The binder covers a largely helical patch on a GCN5 family acetyltransferase from Sphaerotilaceae, where small alanines lie among larger side chains, bordered by loops and a strand tryptophan.

Target sequence: MQIEPLDPHSPAALSLLAQSDAYMAALYPSESNHLEDPQALAQPRVRFIGVWLAEWLAGCAAVKVVDDAEVPYGEIKRVFVQPHFRGRGISKVLMEELESHLRAQGIGLARLETGVHQPEALKLYETLGYDRRAPFGSYAEDPLSVFMEKRLTAS

Starting minibinder, 69 residues: QKLSPAQDLNKSLIALMAGIGEEQDERSIKILRKKLKKYANDKDPEVEKKVKIFSKVLKIAEELYEDLQ

Predicted complex (target, then binder):
Amino acid sequence: MQIEPLDPHSPAALSLLAQSDAYMAALYPSESNHLEDPQALAQPRVRFIGVWLAEWLAGCAAVKVVDDAEVPYGEIKRVFVQPHFRGRGISKVLMEELESHLRAQGIGLARLETGVHQPEALKLYETLGYDRRAPFGSYAEDPLSVFMEKRLTAS
Amino acid sequence: QKLSPAQDLNKSLIALMAGIGEEQDERSIKILRKKLKKYANDKDPEVEKKVKIFSKVLKIAEELYEDLQ
């Protein structure tokens, strides 16, 4: 299992992002989806990573540093694991790598938005120490959305 | 009960995505391809958006199936 920076415009990344987009579109109406295009993932403040199992790109995730808020935080986004590779702890490994990245940047707060139709993701985030909260940034209340945050301890 | 076009597409996509990888179910590819053709001219904006997005996944699955042959 290899965790590496991922070029959001690479063929493997585009393929995985298309699968993620389709999965979200099958689970939620379009007004509840908050999809980012590959160009947004290529910005310097975004760390986009992938997990490789041999030659297969099995999962991805990103974190965007938001430092123009009252309190700096990292917004974790685009967490997706191919269904075939689920149940192997790949999402946990991705989350831990992004949290480590935030700590290295001196950022002590991680936030995310996810959906009510992803109970395995919700359970994972709770196990990792995320707590539910009100919407943050430009997000509005949405009955299909769950907002969470975690204070990161210095390592 | 009869599924809406959007629900019918969702069901077919979820079934296909369970097969993406080394073991691809040709039947789920054929089913999604048929549903995308069935709804290609549906004027509902939600269905139009799904047809565009799910067509990308169909192409990925078809390429993987061909590579495994």
């Amino acid at each position: 299992m290899q965790i590496e920076p991922l070029d959001p415009h690479s063929p493997a990344a585009l393929s995985l992002l298309a699968q993620s987009d389709a999965y979200m579109a099958a689970l939620y109406p379009s007004e509840s989806n908050h999809l980012e295009d590959p160009q947004a993932l290529a910005q310097p403040r975004v760390r986009f990573i992938g997990v490789w199992l041999a030659e297969w790109l099995a999962g991805c995730a990103a974190v965007k540093v938001v430092d123009d808020a009252e309190v700096p935080y990292g917004e974790i986004k685009r967490v997706f694991v191919q269904p075939h590779f689920r149940g192997r702890g790949i999402s946990k490994v991705l989350m831990e790598e992004l949290e480590s990245h935030l700590r290295a940047q001196g950022i002590g707060l991680a936030r995310l938005e996810t959906g009510v139709h992803q109970p395995e993701a919700l359970k994972l985030y709770e196990t990792l120490g995320y707590d539910r909260r009100a919407p943050f940034g430009s997000y509005a209340e949405d009955p299909l959305s769950v907002f969470m945050e975690k204070r990161l301890t210095a390592s | 009960q009869k599924l809406s076009p959007a629900q019918d597409l969702n069901k077919s996509l979820i079934a296909l995505m369970a097969g993406i990888g080394e073991e691809q179910d040709e039947r789920s590819i054929k089913i999604l391809r048929k549903k995308l053709k069935k709804y290609a001219n549906d004027k509902d904006p939600e269905v139009e958006k799904k047809v565009k997005i799910f067509s990308k996944v169909l192409k990925i699955a078809e390429e993987l199936y061909e590579d495994l042959q």

All structures and changes in binding described here are predicted, not measured. Each round mutates the parent, meaning the best design so far.

## Round 1: Positions 46 and 64

Problem: Binder helix 3 takes E to K at position 46 and L to P at position 64. E46 has no steady contact, while L64 rests against target W56. Is predicted binding stronger or weaker?

Solution: Weaker, and no reliable bound structure emerges. Proline may disrupt the helix, though the charge reversal could also contribute.

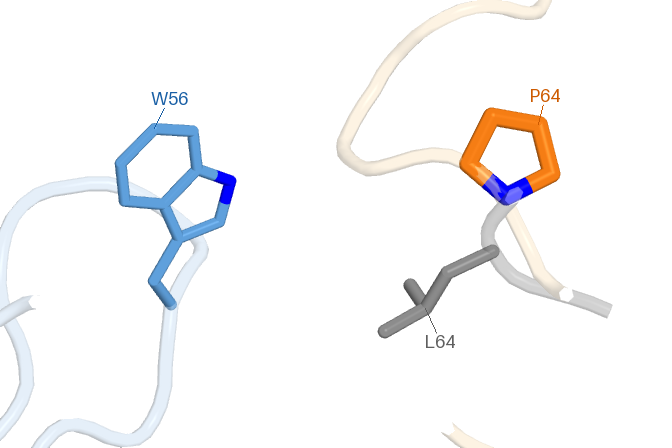
L to P at position 64 near target W56, with the old side chain gray, the new one orange and the target blue. Here and below, any dashes link polar atoms that lie close in one sampled model; the text goes by what most predictions agree on, which may be fewer bonds.

## Round 2: Positions 13 and 60

Problem: The mutations are L to W at position 13 and I to N at position 60. The old residues touch target A22 and S15, respectively. Would the modelled complex be more or less stable?

Solution: Much less stable, with the binder's placement uncertain. Tryptophan may crowd the target helix, and asparagine gives up nonpolar surface.

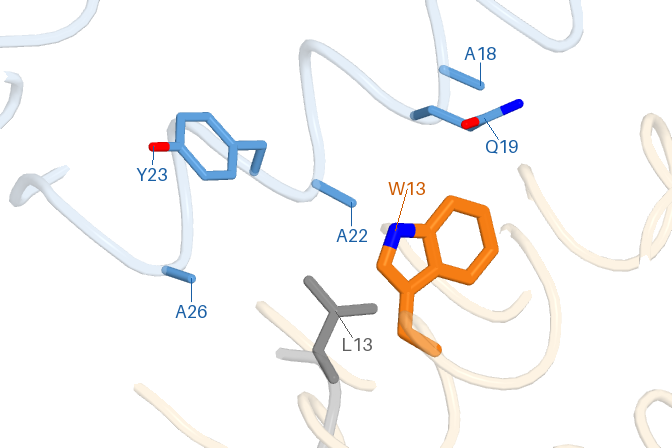
L to W at position 13, with target A18, Q19, A22, Y23 and A26.

## Round 3: Positions 17 and 60

Problem: Take M to T at position 17 and I to L at position 60. M17, in binder helix 1, nestles among target Q19, Y23, F80 and P83; I60 meets target S15. How does the predicted interaction change?

Solution: It is greatly diminished, leaving no dependable structure. Threonine may be too short for that cluster, but its effect is not isolated.

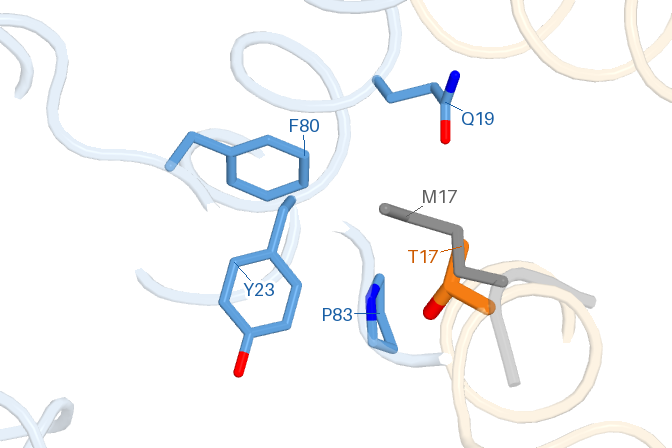
M to T at position 17, overlaid on the parent's pose, with target Q19, Y23, F80 and P83.

## Round 4: Position 25

Problem: Binder helix 2 takes D to L at position 25, a site without steady target contact. Should we expect stronger or weaker binding?

Solution: Stronger in the prediction, so this variant becomes the parent. Leucine makes no steady contact either, so contacts do not explain the gain.

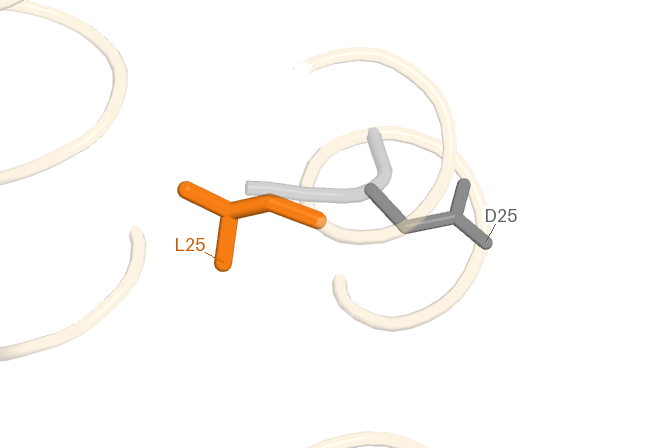
D to L at position 25, with the old binder overlaid on the new pose and no target residue nearby.

## Round 5: Positions 60 and 64

Problem: Helix 3 takes I to E at position 60 and L to A at position 64. In this parent, I60 touches target S15 and Q19, and L64 touches target H84. Does the computed complex gain or lose stability?

Solution: It loses a great deal, and its geometry is uncertain. Both mutations reduce nonpolar surface along one helix face, a plausible cause.

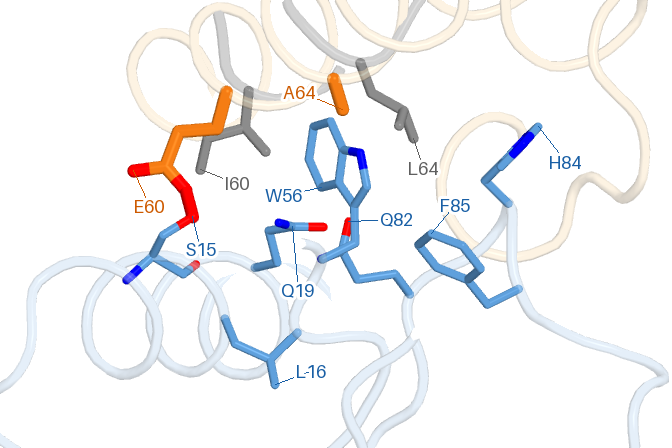
I to E at position 60 and L to A at position 64, with target residues including S15, Q19, W56 and H84.

## Round 6: Positions 19 and 67

Problem: Consider G to S at position 19 and D to A at position 67. The old residues only graze target P83 and W56, respectively. What happens to the predicted interaction?

Solution: It is greatly diminished, with no trustworthy bound arrangement. Such faint original contacts do not explain the loss.

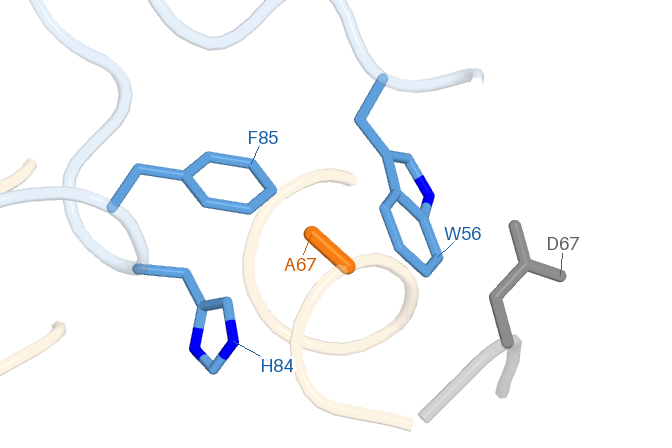
D to A at position 67, overlaid on the parent's pose, with target W56, H84 and F85.

## Round 7: Positions 10 and 54

Problem: Next come N to W at position 10 and F to K at position 54. Both old residues lie against target A26, and F54 also covers target A22. Is modelled binding stronger or weaker?

Solution: Far weaker, and the binder cannot be placed reliably. Alanine methyl groups offer nothing to offset a buried lysine's charge, and tryptophan may not fit.

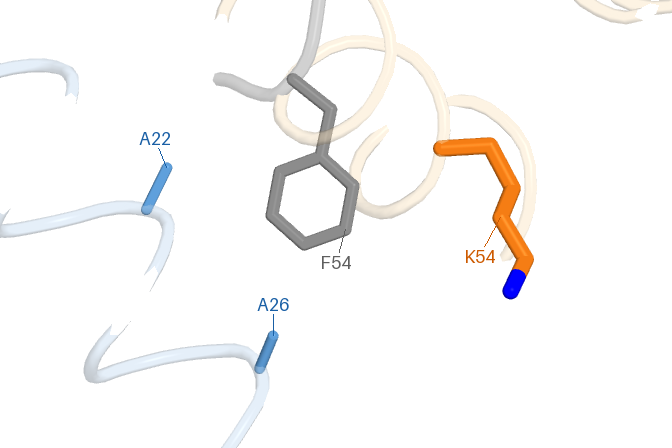
F to K at position 54, overlaid on the parent's pose, with target A22 and A26.

## Round 8: Positions 10 and 17

Problem: Helix 1 takes N to L at position 10 and M to L at position 17. N10 touches target A26. M17 contacts target Q19, Y23, F80 and P83, and its backbone hydrogen-bonds to target R86. Would the predicted complex be more or less stable?

Solution: Much less stable, with no clear binding mode. Losing the polar amide at position 10 may matter, but this round cannot separate the mutations.

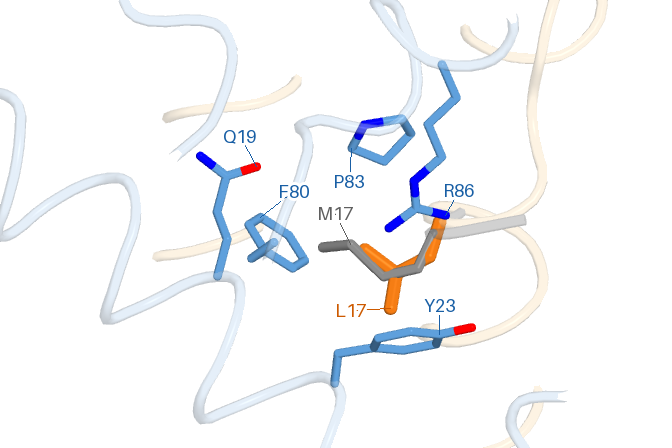
M to L at position 17, overlaid on the parent's pose, with target Q19, Y23, F80, P83 and R86.

## Round 9: Positions 19 and 64

Problem: Try G to K at position 19 and L to F at position 64. G19 brushes target P83, and L64 leans on target H84. How is the computed interaction altered?

Solution: It is sharply diminished, and the new contacts are uncertain. Both replacements add bulk, which might crowd this target loop.

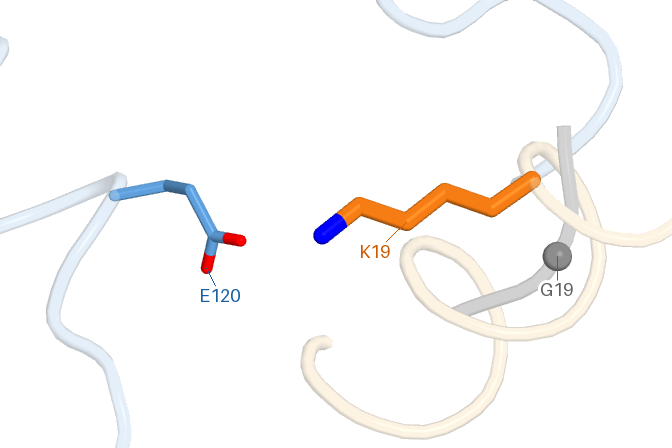
G to K at position 19, overlaid on the parent's pose, with target E120.

## Round 10: Position 68

Problem: The sole mutation is L to Y at position 68, where the end of helix 3 meets target H84. Is predicted binding stronger or weaker?

Solution: Weaker. Tyrosine holds no steady target contact, suggesting that its rigid ring cannot settle where leucine does.

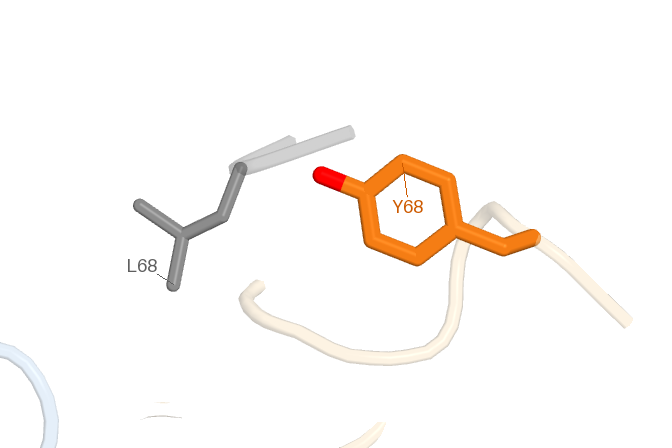
L to Y at position 68, with the old binder overlaid on the new pose and no target residue drawn.

## Round 11: Positions 14 and 53

Problem: Suppose the binder takes I to M at position 14 and I to W at position 53. I14 touches target A26 and L27, and I53 touches target A22. Would the modelled complex be more or less stable?

Solution: Far less stable, without a reliable structure. Compact isoleucines probably suit the close approach to this helix better than longer or bulkier side chains.

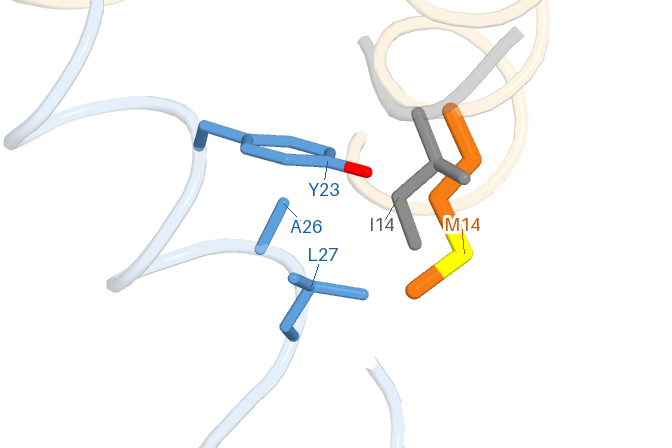
I to M at position 14, overlaid on the parent's pose, with target Y23, A26 and L27.

## Round 12: Positions 19 and 48

Problem: Pair G to S at position 19 with E to K at position 48. G19 skims target P83, while E48, in helix 3, has no steady contact. How does the predicted interaction respond?

Solution: It is enhanced, and both mutations join the parent. S19 forms a backbone-to-backbone hydrogen bond with target H84, while K48 finds no steady partner. Binder I14, L64 and L68 gain contacts with target Y23, F85 and W56, respectively, and F54 loses target A26.

Either mutation could drive the gain. Since serine is tolerated here, the loss in round 6 may involve the alanine at position 67.

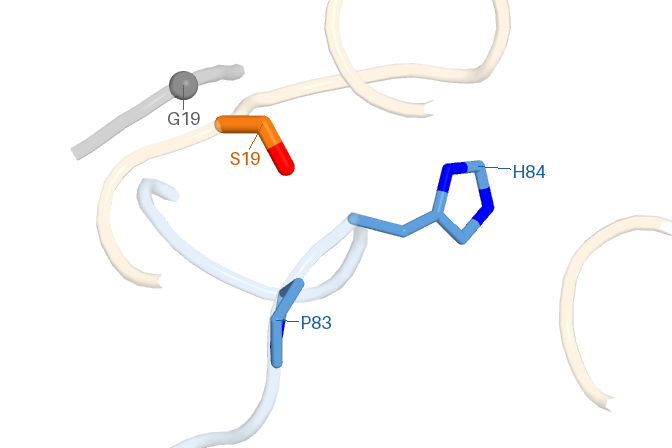
G to S at position 19, with target P83 and H84.

## Round 13: Positions 14 and 23

Problem: The mutations are I to R at position 14 and E to K at position 23. I14 now touches target Y23, A26 and L27; E23, in a binder loop, has no steady contact. Is computed binding stronger or weaker?

Solution: Far weaker, with no convincing placement. Arginine probably suits this largely nonpolar patch poorly, though the loop mutation may share responsibility.

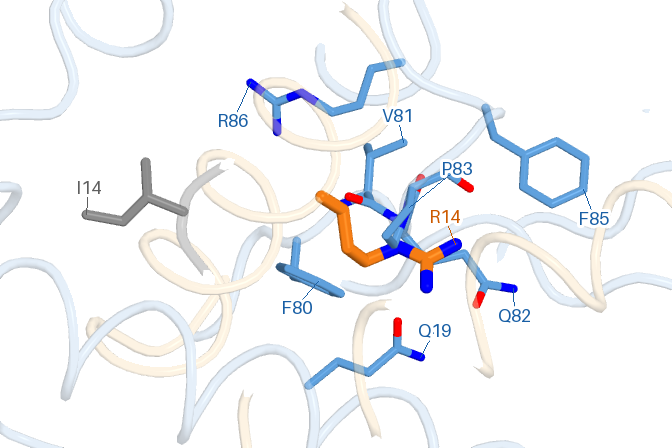
I to R at position 14, overlaid on the parent's pose, with target residues including Q19, F80, P83 and R86.

## Round 14: Positions 60 and 68

Problem: Helix 3 takes I to T at position 60 and L to Y at position 68. I60 contacts target S15 and Q19, and L68 contacts target W56 and H84. Does predicted stability rise or fall?

Solution: It falls steeply. T60 only grazes its partners, and Y68 keeps just target W56. Binder L13 and I14 lose contacts, N10 and E46 gain hydrogen bonds, and E46 nears the like-charged target E31. Tyrosine alone costs less in round 10, on a different parent, so the smaller threonine probably adds to the loss.

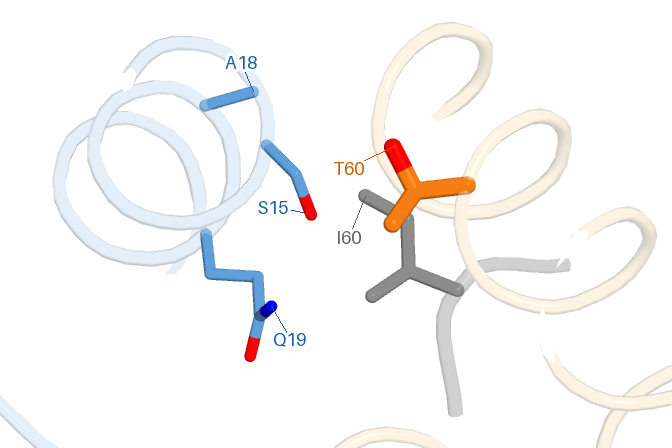
I to T at position 60, with target S15, A18 and Q19.

## Round 15: Positions 17 and 53

Problem: Take M to H at position 17 and I to R at position 53. M17 sits among target Q19, Y23, F80 and P83, and I53 covers target A22. What becomes of the modelled interaction?

Solution: It is greatly diminished, and the bound geometry is uncertain. Both mutations put polar groups at nonpolar contacts, where shedding water is likely costly.

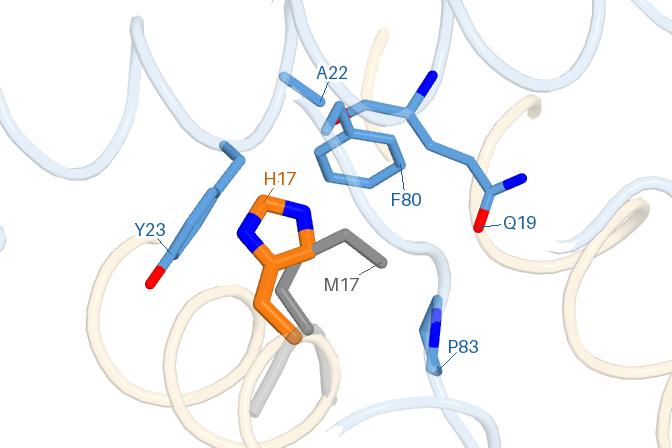
M to H at position 17, overlaid on the parent's pose, with target Q19, A22, Y23, F80 and P83.

## Round 16: Positions 17 and 68

Problem: Combine M to L at position 17 with L to N at position 68. M17 touches target Q19, Y23, F80 and P83, and L68 touches target W56 and H84. Is predicted binding stronger or weaker?

Solution: Stronger, and both mutations are kept. The binder shifts: L17 retains target Q19, Y23 and P83, and its backbone hydrogen-bonds to target Q82, while N68 has no steady contact. Binder I20 now touches target Q82, and binder N10 and E22 hydrogen-bond to the target's A26 backbone and H84, respectively. Binder L13 and I14 lose some contacts.

The new bonds may outweigh the lost packing, though neither mutation can be credited alone. Leucine's acceptance here points toward position 10 as the trouble in round 8.

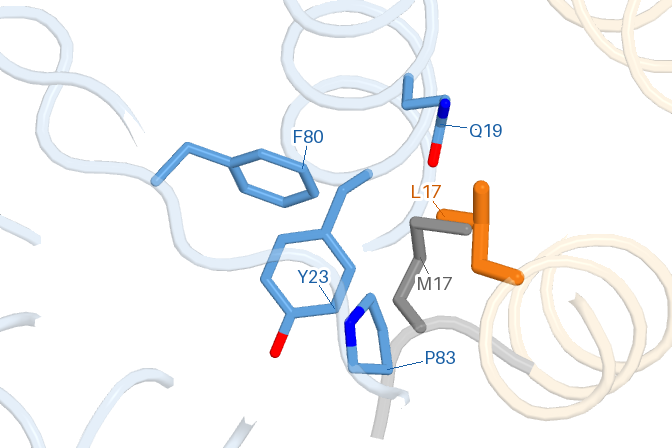
M to L at position 17, with target Q19, Y23, F80 and P83.

## What the target favors

The best design comes from round 16 and is predicted to bind far better than the start. It carries M to L at position 17, G to S at 19, D to L at 25, E to K at 48 and L to N at 68.

Final sequence: QKLSPAQDLNKSLIALLASIGEEQLERSIKILRKKLKKYANDKDPEVKKKVKIFSKVLKIAEELYEDNQ

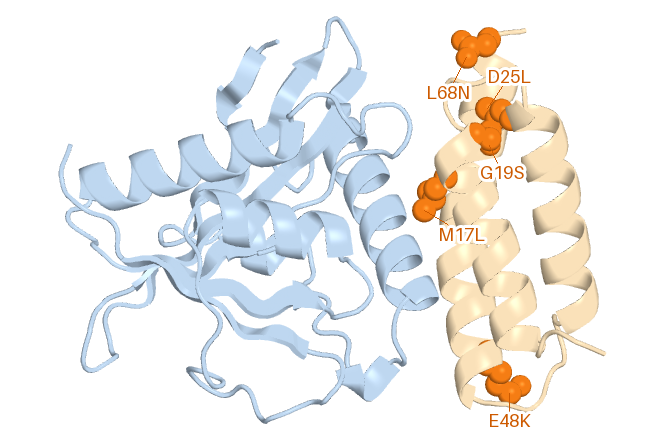
The final complex, with the target pale blue, the binder pale orange and side chains that differ from the start as orange spheres.

The predictions favor a nonpolar binder face, formed by L13, I14, I53, F54 and V57, over target A22, A25 and A26. They also favor leucine or methionine at position 17 against target Q19, Y23 and P83, and isoleucine at position 60 beside target S15. Around this core, binder N10, E22, E46, K49 and K50 supply hydrogen bonds. Leucine at position 25 helps without steady target contact.

The predictions disfavor charge or extra bulk in the core, polar residues at positions 17 and 60, proline within helix 3 and tyrosine at position 68. Most of these cautions come from paired mutations, so they are firmer for the surface as a whole than for any one position.